# Nanobody designs against a putative pre-16S rRNA nuclease

Target, a putative pre-16S rRNA nuclease from Mycoplasmatota (possibly one domain of the protein): MKRKLAIDLGTKRCGFAISDAFSMMAFPLENFSFNENNYDAVILKIQKILAEYSIDTFILGYPTKISGEKIAMTLNVEKFKQKLEENFDIPVVYVNENETTKKATEILINANLSRKKRKNLKDKLAAQLILEKYINRGK

Starting binder, a 117-residue nanobody: EVQLVESGGGLVQPGGSLRLSCAASGGTSNKPLMGWFRQAPGKEREFVAAIILTSGSAAYADSVKGRFTISADNSKNTAYLQMNSLKPEDTAVYYCAKASNSLGIDWGQGTLVTVSS

Structure prediction before any mutation:
């Protein structure tokens, strides 16, 4: 049985979330910091995850403006998808994330957490919301 | 069918050095990611180091940073692990790992490293 791995990619931080084997629920997995734009570091981190979990799909957050217009980060994500495909034989599916980072921030503010705690949780919570959006498609 | 062959293990005194090799063969795998994991008796397998063969980018476990260096020979589809300043807690079977064409990780048979006085 295989799980889904969601990736919320930033320029120097990355959030990971993982599903159960039946893709019914999403769980936050971890935050990962790396040197700005060093996406090879994210690839190497994913190998560690694959050694622990059987993953059959990468769910990659796809950031655009609300209008749908691409931004600099959109292009970085597209290049990262190519790196994933070069390094792993695992399908990659985009999920639009122009809402999920904002929703993650709202959830953490509503939980009355300090700014420091919100920053520490935001990336993996946003990855969890991306994965939930994927899981709930067409249901 | 990628086959992974580790070599270079052995017995060494604390403070000593060893160099491990992992050659991938027996297939046409284009996946450039190779890594090293280790397992001590009675413990779970743990990450040591990994390298992307095409770029040379590498990552290390905190416990080996500054002591171990992973490198690659792209032309031979081979990764190396230079282990310096070895400690008794580095004693383990060292496994080579490579991303599989069948949605997973291919593992080598392992090579034993023993660090003892």
């Amino acid at each position: 049985m295989k799980r889904k791995l969601a990736i919320d990619l930033g320029t120097k931080r990355c959030g990971f979330a993982i599903s159960d084997a039946f893709s019914m629920m999403a769980f936050p997995l971890e935050n990962f910091s790396f040197n700005e734009n060093n996406y090879d570091a994210v690839i190497l981190k994913i190998q560690k995850i694959l050694a622990e979990y059987s993953i059959d799909t990468f769910i990659l957050g796809y950031p655009t403006k609300i209008s749908g217009e691409k931004i600099a980060m959109t292009l970085n994500v597209e290049k990262f998808k190519q790196k994933l495909e070069e390094n792993f034989d695992i399908p990659v599916v985009y999920v639009n994330e122009n809402e999920t980072t904002k929703k993650a921030t709202e959830i953490l503010i509503n939980a009355n957490l300090s700014r420091k705690k919100r920053k520490n949780l935001k990336d993996k919570l946003a990855a969890q919301l991306i994965l939930e959006k994927y899981i709930n498609r067409g249901k | 069918e990628v086959q992974l062959v580790e070599s270079g293990g052995g017995l060494v005194q604390p403070g000593g050095s060893l160099r491990l090799s992992c050659a991938a063969s027996g297939g046409t795998s284009n996946k450039p990611l190779m890594g090293w994991f280790r397992q001590a008796p009675g413990k779970e397998r743990e990450f040591v180091a990994a390298i992307i063969l095409t770029s040379g980018s590498a990552a290390y476990a905190d416990s080996v940073k500054g002591r171990f260096t992973i490198s690659a020979d792209n032309s031979k589809n081979t990764a190396y692990l230079q282990m310096n300043s070895l400690k008794p807690e580095d004693t383990a079977v060292y496994y080579c790992a490579k991303a599989s064409n069948s949605l997973g990780i291919d593992w080598g048979q392992g090579t034993l490293v023993t660090v003892s006085s």

Residues are numbered sequentially along each chain, without an antibody numbering scheme. All structures and binding effects described here were computed, and none was observed in an experiment.

The site centred on a target helix running through Asp40, Leu44, Gln47 and Ala51, and on a second stretch from Glu85 to Ile90, where another helix ended in a loop. The nanobody's CDR1 lay against the target's Asn87 and Phe88, while CDR2 covered its Asp40, Ile43 and Leu44. CDR3 reached the target's Leu50, Phe88 and Ile90. The binder's framework residues Phe37, Phe47 and Trp107 added contacts with the target's Lys48 and Ala51.

## P32W, L33W and A58D

The first design combined P32W and L33W in CDR1 with A58D in CDR2, and was predicted to bind more weakly than the start. The binder's Pro32 had rested on the target's Asn87, Leu33 had lain against Gln47 and Phe88, and Ala58 had only grazed Leu44. The variant had no reliable placement, so its contacts were unknown. Two adjacent tryptophans may have been too bulky, though the new charge could also have mattered.

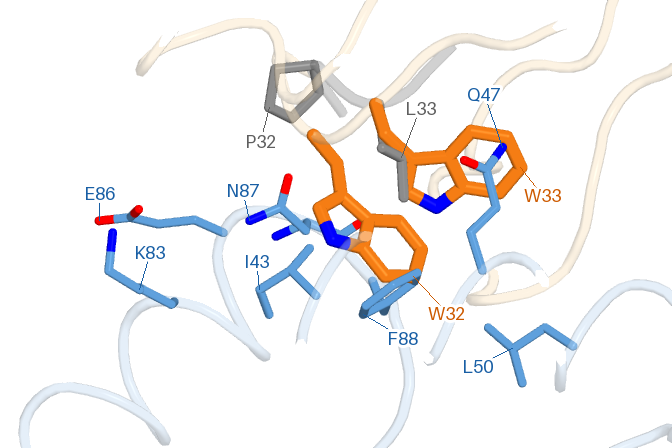
P32W and L33W, laid onto the earlier pose near the target's Gln47, Asn87 and Phe88, with old side chains gray, new ones orange and target residues blue. Throughout, dashed lines are the polar contacts of just the one model drawn; a bond that most other predictions lack is treated as absent in the text.

## L33R and I105M

With L33R in CDR1 and I105M in CDR3, predicted binding was weaker than for the starting design. The binder lost the leucine that met the target's Gln47 and Phe88 and the isoleucine that met Leu50 and Ala51, and no trustworthy pose emerged. Charged arginine was plausibly a poor partner for the phenylalanine ring here, but its effect could not be separated from that of methionine.

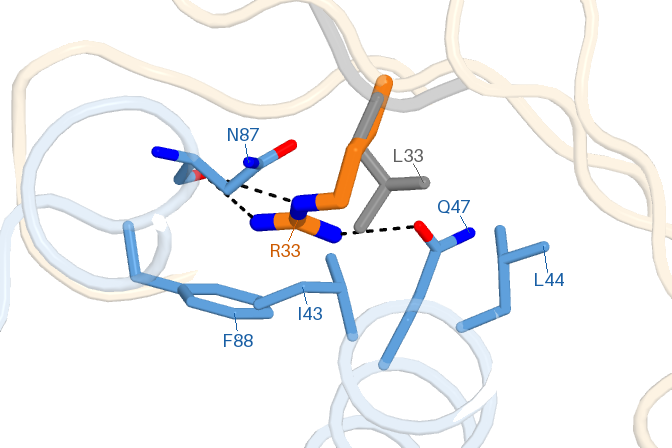
L33R beside the target's Leu44, Gln47, Asn87 and Phe88.

## S57V

The single CDR2 edit S57V weakened the modelled interaction relative to the start. The binder's Ser57 had sat against the target's Asp40 and hydrogen-bonded to it, whereas the valine variant could not be placed with confidence. Valine both removed the hydroxyl and brought a branched hydrocarbon toward a carboxylate. This design alone could not tell which mattered.

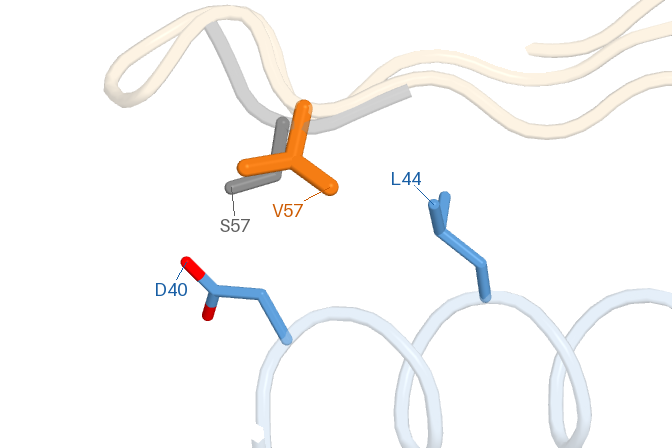
S57V near the target's Asp40 and Leu44.

## G104N

G104N, in CDR3, was predicted to bind more tightly than the start and became the best design so far. The binder's Gly104 had made no lasting contact, while asparagine brushed the target's loop at Tyr53, Ser54 and Ile55. A polar side chain could suit that loop's exposed backbone and hydroxyls, although such light contacts only partly explained the gain.

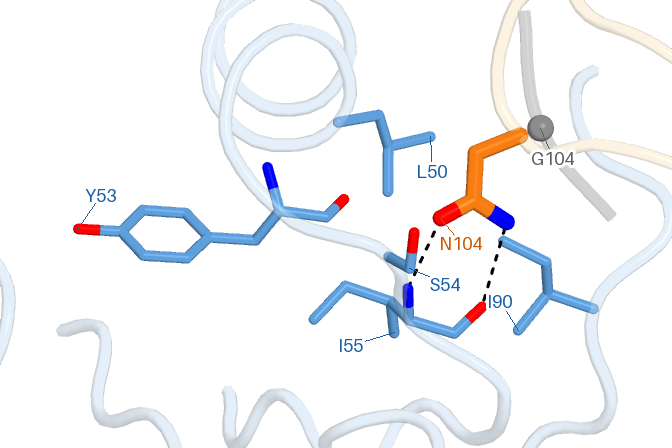
G104N with the target's Leu50, Tyr53, Ser54, Ile55 and Ile90.

## S100A

Adding S100A in CDR3 made predicted binding weaker, and the design with G104N alone was kept. The binder's Ser100 had been in faint contact with the target's Asp89, and alanine formed a hydrogen bond with that residue, main chain to main chain. The contacts did not explain the loss, and an extra hydrogen bond proved no guarantee of a better prediction.

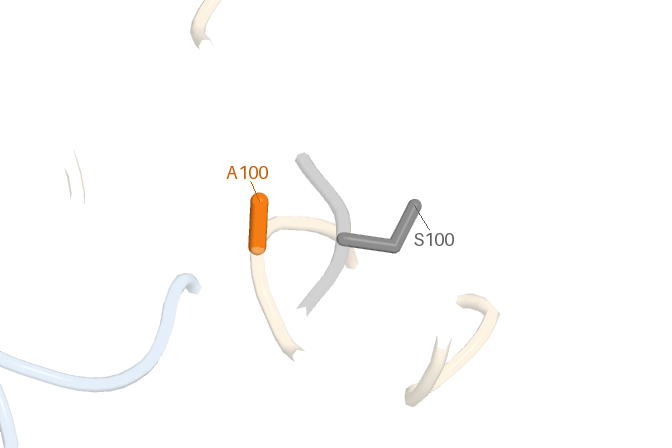
S100A, with no target residue close enough to be drawn.

## K31L, L33I and A99G

The next design carried K31L and L33I in CDR1 and A99G in CDR3. It was predicted to bind much more tightly than the best design so far, and all three edits were carried forward.

The binder's Lys31 had hydrogen-bonded to the backbone of the target's Glu85 and lain along Asn87, Phe88 and Asp89. Leucine concentrated on Phe88 alone. The binder's Ile33 kept the contacts with the target's Gln47 and Phe88 and added Asn87. At binder position 99, a light touch on the target's Asn87 and Phe88 gave way to one on Gln47. Elsewhere, the binder's Asn101 gained contact with the target's Asp89, and Ile105 with Gln47.

Two aliphatic side chains probably made a good cover for the target's aromatic ring, and glycine may have let CDR3 settle closer. No edit could be credited individually.

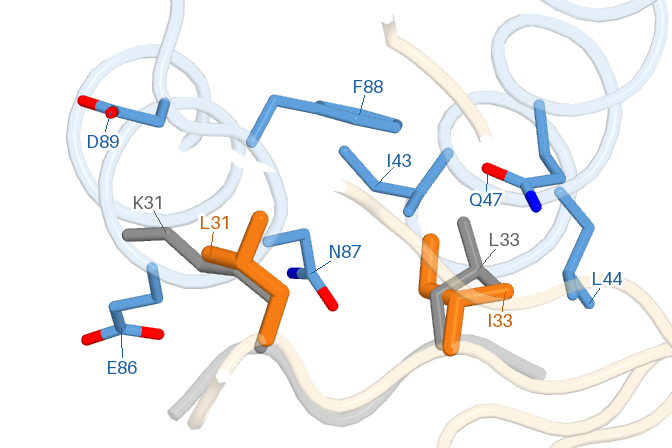
K31L and L33I around the target's Gln47, Asn87, Phe88 and Asp89.

## A59W and N101K

Pairing A59W at the end of CDR2 with N101K in CDR3 made the modelled interaction much weaker than in the best design so far. The binder's Ala59 had sat on the target's Leu44, and Asn101 against Asp89. The variant yielded no dependable complex. Lysine might have complemented the aspartate, but any such benefit did not rescue the pair, and tryptophan may have crowded the helix.

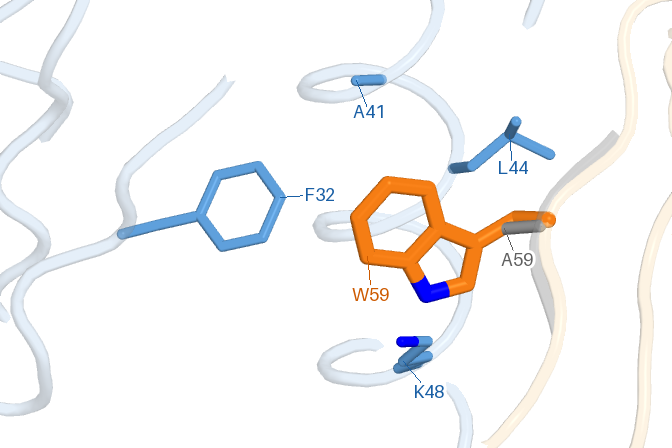
A59W, laid onto the earlier pose near the target's Ala41, Leu44 and Lys48.

## P32Q and S100A

P32Q in CDR1, together with S100A in CDR3, strengthened predicted binding and gave a new best design so far. The pose shifted. Where the binder's Pro32 had leaned on the target's Asn87, Gln32 made a backbone-to-backbone hydrogen bond with Glu86. Binder position 100, previously without a steady partner, now hydrogen-bonded through its backbone to the target's Gln47.

The binder also gained contacts from Leu31 to the target's Asn87 and from Phe47 to the target's Gln47, plus a hydrogen bond from the Ile33 backbone to Asn87. It gave up the contact of Asn101 with the target's Asp89, along with Asn104's contact with Leu50 and its hydrogen bond to the Ile55 backbone.

Replacing proline freed a backbone NH and may have let CDR1 align with the end of the target helix. S100A alone had been unfavorable earlier, but the background had since changed, so its share remained uncertain.

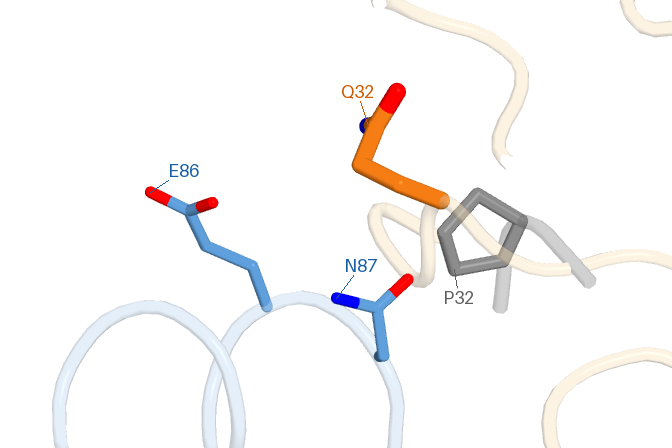
P32Q next to the target's Glu86 and Asn87.

## L31I, S57N and G99K

With one edit in each CDR, L31I, S57N and G99K, predicted binding was far weaker than for the best design so far. The binder's Leu31 had covered the target's Asn87 and Phe88, Ser57 had bonded to Asp40, and Gly99 had skimmed Gln47, Asn87 and Phe88. No credible pose remained. Glycine to lysine was the largest change in size, though any of the three could have contributed.

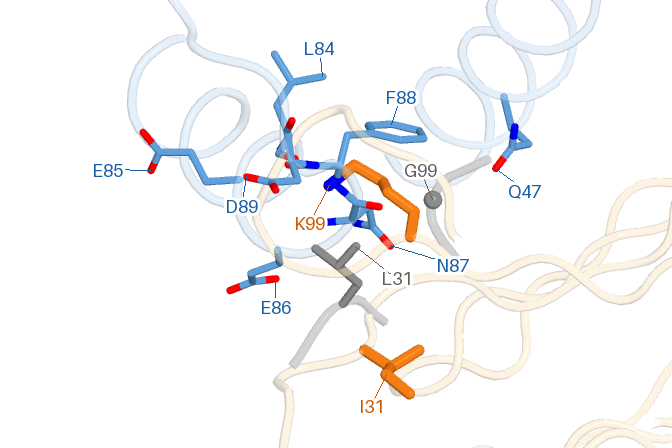
L31I and G99K, laid onto the earlier pose near the target's Gln47, Asn87 and Phe88.

## S57A and I105T

The design with S57A in CDR2 and I105T in CDR3 was predicted to bind more tightly, and it replaced the best design so far. The binder's Ala57 stayed against the target's Asp40 without serine's hydrogen bond. Binder position 105 had no persistent contact by this stage, as either isoleucine or threonine. The binder's Ile33 gained the target's Leu44, Phe37 gained Gln47 and Ser102 gained Tyr53, while Leu103 lost its side-by-side contact with Ser54.

The hydrogen bond from position 57 was therefore dispensable here, suggesting that valine's earlier problem had been its bulk or branching. Which of the two edits produced the gain was unresolved.

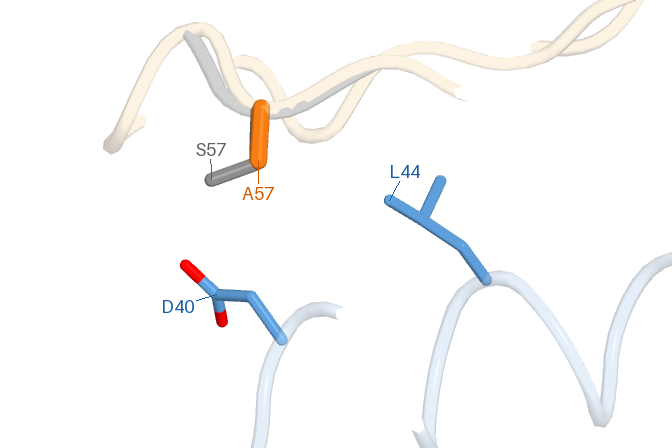
S57A beside the target's Asp40 and Leu44.

## I33P and S55T

The modelled interaction became much weaker than in the best design so far with I33P in CDR1 and S55T in CDR2. The binder's Ile33 had bridged the target's Leu44, Gln47, Asn87 and Phe88, with a backbone hydrogen bond to Asn87, and Ser55 had bonded to Asp40. The variant's position on the target was uncertain. Proline's shorter reach and missing NH offered a likely explanation, although threonine's extra methyl was not tested separately.

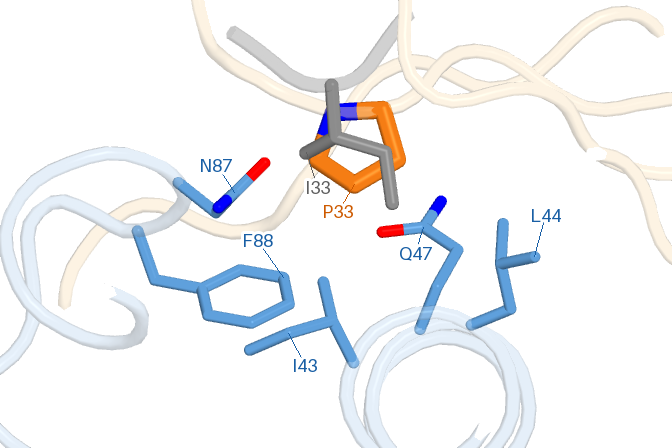
I33P among the target's Leu44, Gln47, Asn87 and Phe88.

## N30D and I52T

N30D in CDR1 and I52T in CDR2 gave a design predicted to bind far more weakly than the best design so far. The binder's Asn30 had just reached the target's Glu86, while Ile52 had nestled against Asp40, Ile43 and Leu44. No convincing complex formed in the model. Aspartate could have repelled the glutamate, and threonine offered less nonpolar surface to the helix, so either edit might have been responsible.

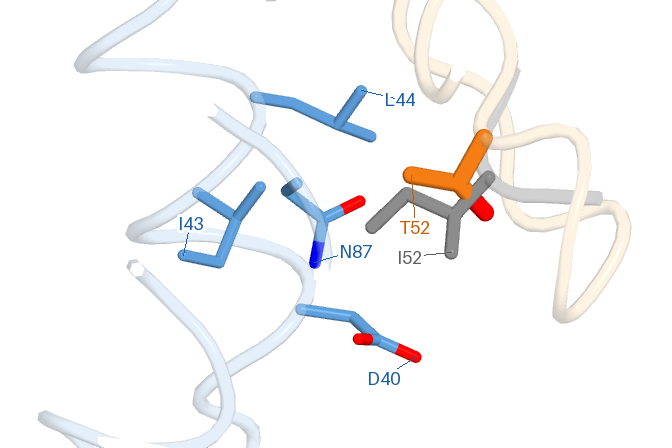
I52T facing the target's Asp40, Ile43 and Leu44.

## A59P

A59P, at the end of CDR2, was enough to make predicted binding much weaker than in the best design so far. The binder's alanine had rested on the target's Leu44, and the proline variant lacked a reliable pose. Proline may have distorted the strand carrying this position, or its ring may have fitted poorly against the helix.

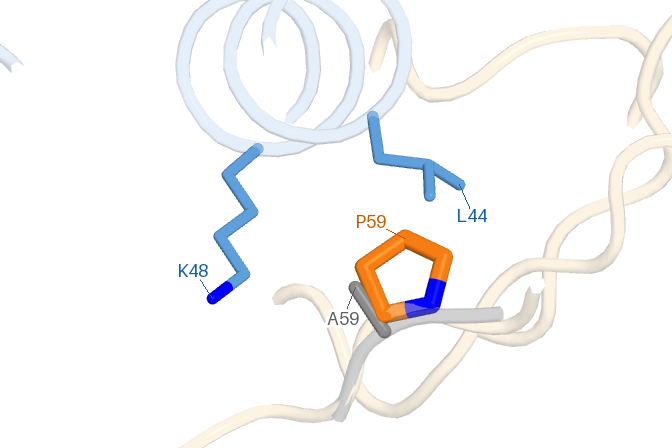
A59P, laid onto the earlier pose near the target's Leu44 and Lys48.

## G99K

Tested alone, the CDR3 edit G99K left the modelled interaction far weaker than in the best design so far. Even without a side chain, the binder's Gly99 had grazed the target's Gln47, Asn87 and Phe88, and with lysine no secure placement was found. There was probably little room for a long, charged residue. This edit could have accounted for the earlier loss with L31I and S57N, leaving their effects unknown.

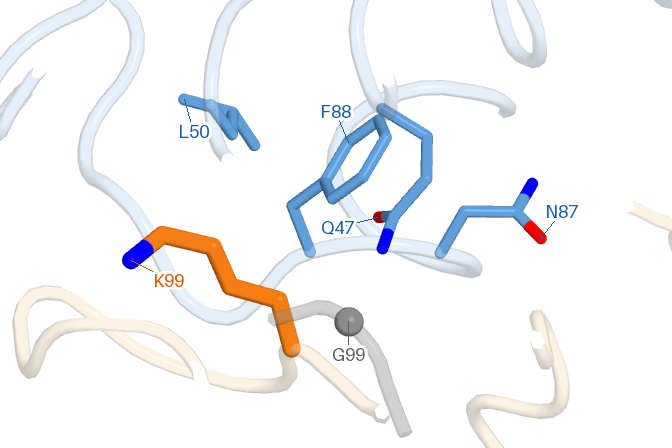
G99K near the target's Gln47, Leu50, Asn87 and Phe88.

## L31S and A59I

Combining L31S in CDR1 with A59I in CDR2 greatly weakened predicted binding, so the best design so far was retained. The binder's Leu31 had lain against the target's Asn87 and Phe88, but serine only brushed Glu86 and Asn87. The binder's Ile59 extended alanine's contact with the target's Leu44 to Lys45 and Lys48.

The binder's Gln32 lost its contact and backbone bond with the target's Glu86 and bonded to Asn87 instead, while Ile33 lost Leu44. New contacts from the binder's Phe47 to the target's Ala51 and from Ala100 to Phe88 did not compensate. Removing leucine from Phe88 was a plausible cause, as was a larger residue at position 59 displacing the binder.

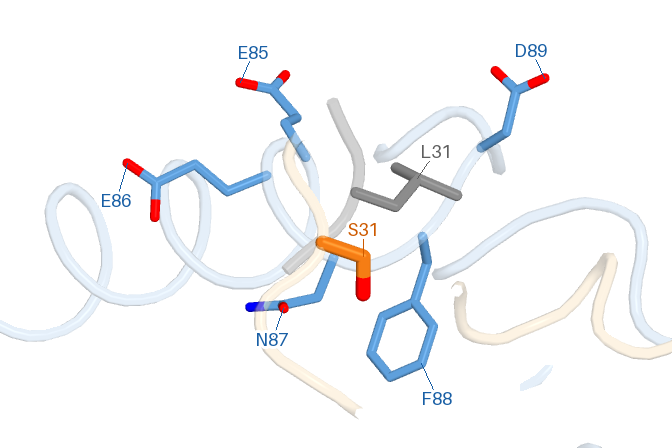
L31S with the target's Glu86, Asn87 and Phe88.

## The overall best design

The best design was the one reached with S57A and I105T: EVQLVESGGGLVQPGGSLRLSCAASGGTSNLQIMGWFRQAPGKEREFVAAIILTSGAAAYADSVKGRFTISADNSKNTAYLQMNSLKPEDTAVYYCAKGANSLNTDWGQGTLVTVSS

It carried K31L, P32Q, L33I, S57A, A99G, S100A, G104N and I105T. It was predicted to bind much more tightly than the start, and its interface was modelled with confidence.

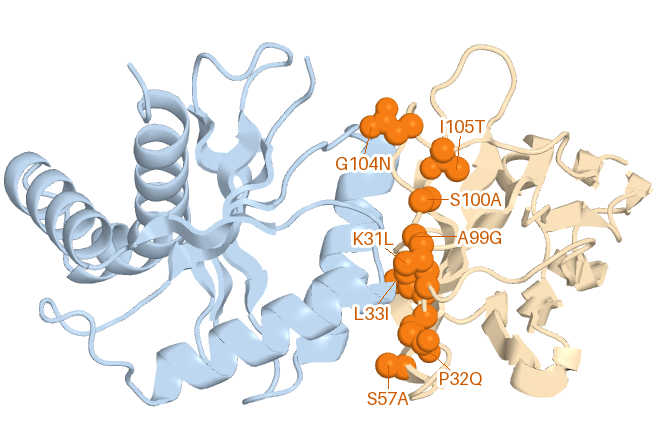
The whole final complex, with the target pale blue, the binder pale orange and side chains that differ from the start shown as orange spheres.

## What this target wants from a binder

The predictions favored medium-sized aliphatic side chains over the target's nonpolar residues. The binder's Leu31 and Ile33 covered the target's Phe88, Ile33 and Ile52 met Leu44, and the framework's Phe37 and Phe47 lay along the helix from Gln47 to Ala51. Small residues were favored at the close approaches: alanine at binder positions 57 and 59, and glycine at 99.

Much of the polar recognition used the binder's backbone. Gln32 and Ile33 bonded to the target's Glu86 and Asn87, Tyr60 to Lys48, Ala100 to Gln47, Ser102 to Leu50, and Leu103 to Ser54. The binder's Ser55 also bonded to the target's Asp40, and Asn101 to the backbone of Ile55. Asparagine was preferred to glycine at binder position 104, although it had no steady contact in the final pose.

The clearest binder residues to avoid, from single edits, were valine at 57, proline at 59 and lysine at 99. Combined edits also argued, less firmly, against tryptophan, arginine or proline at 33, small polar residues at 31 and 52, and larger side chains at 59.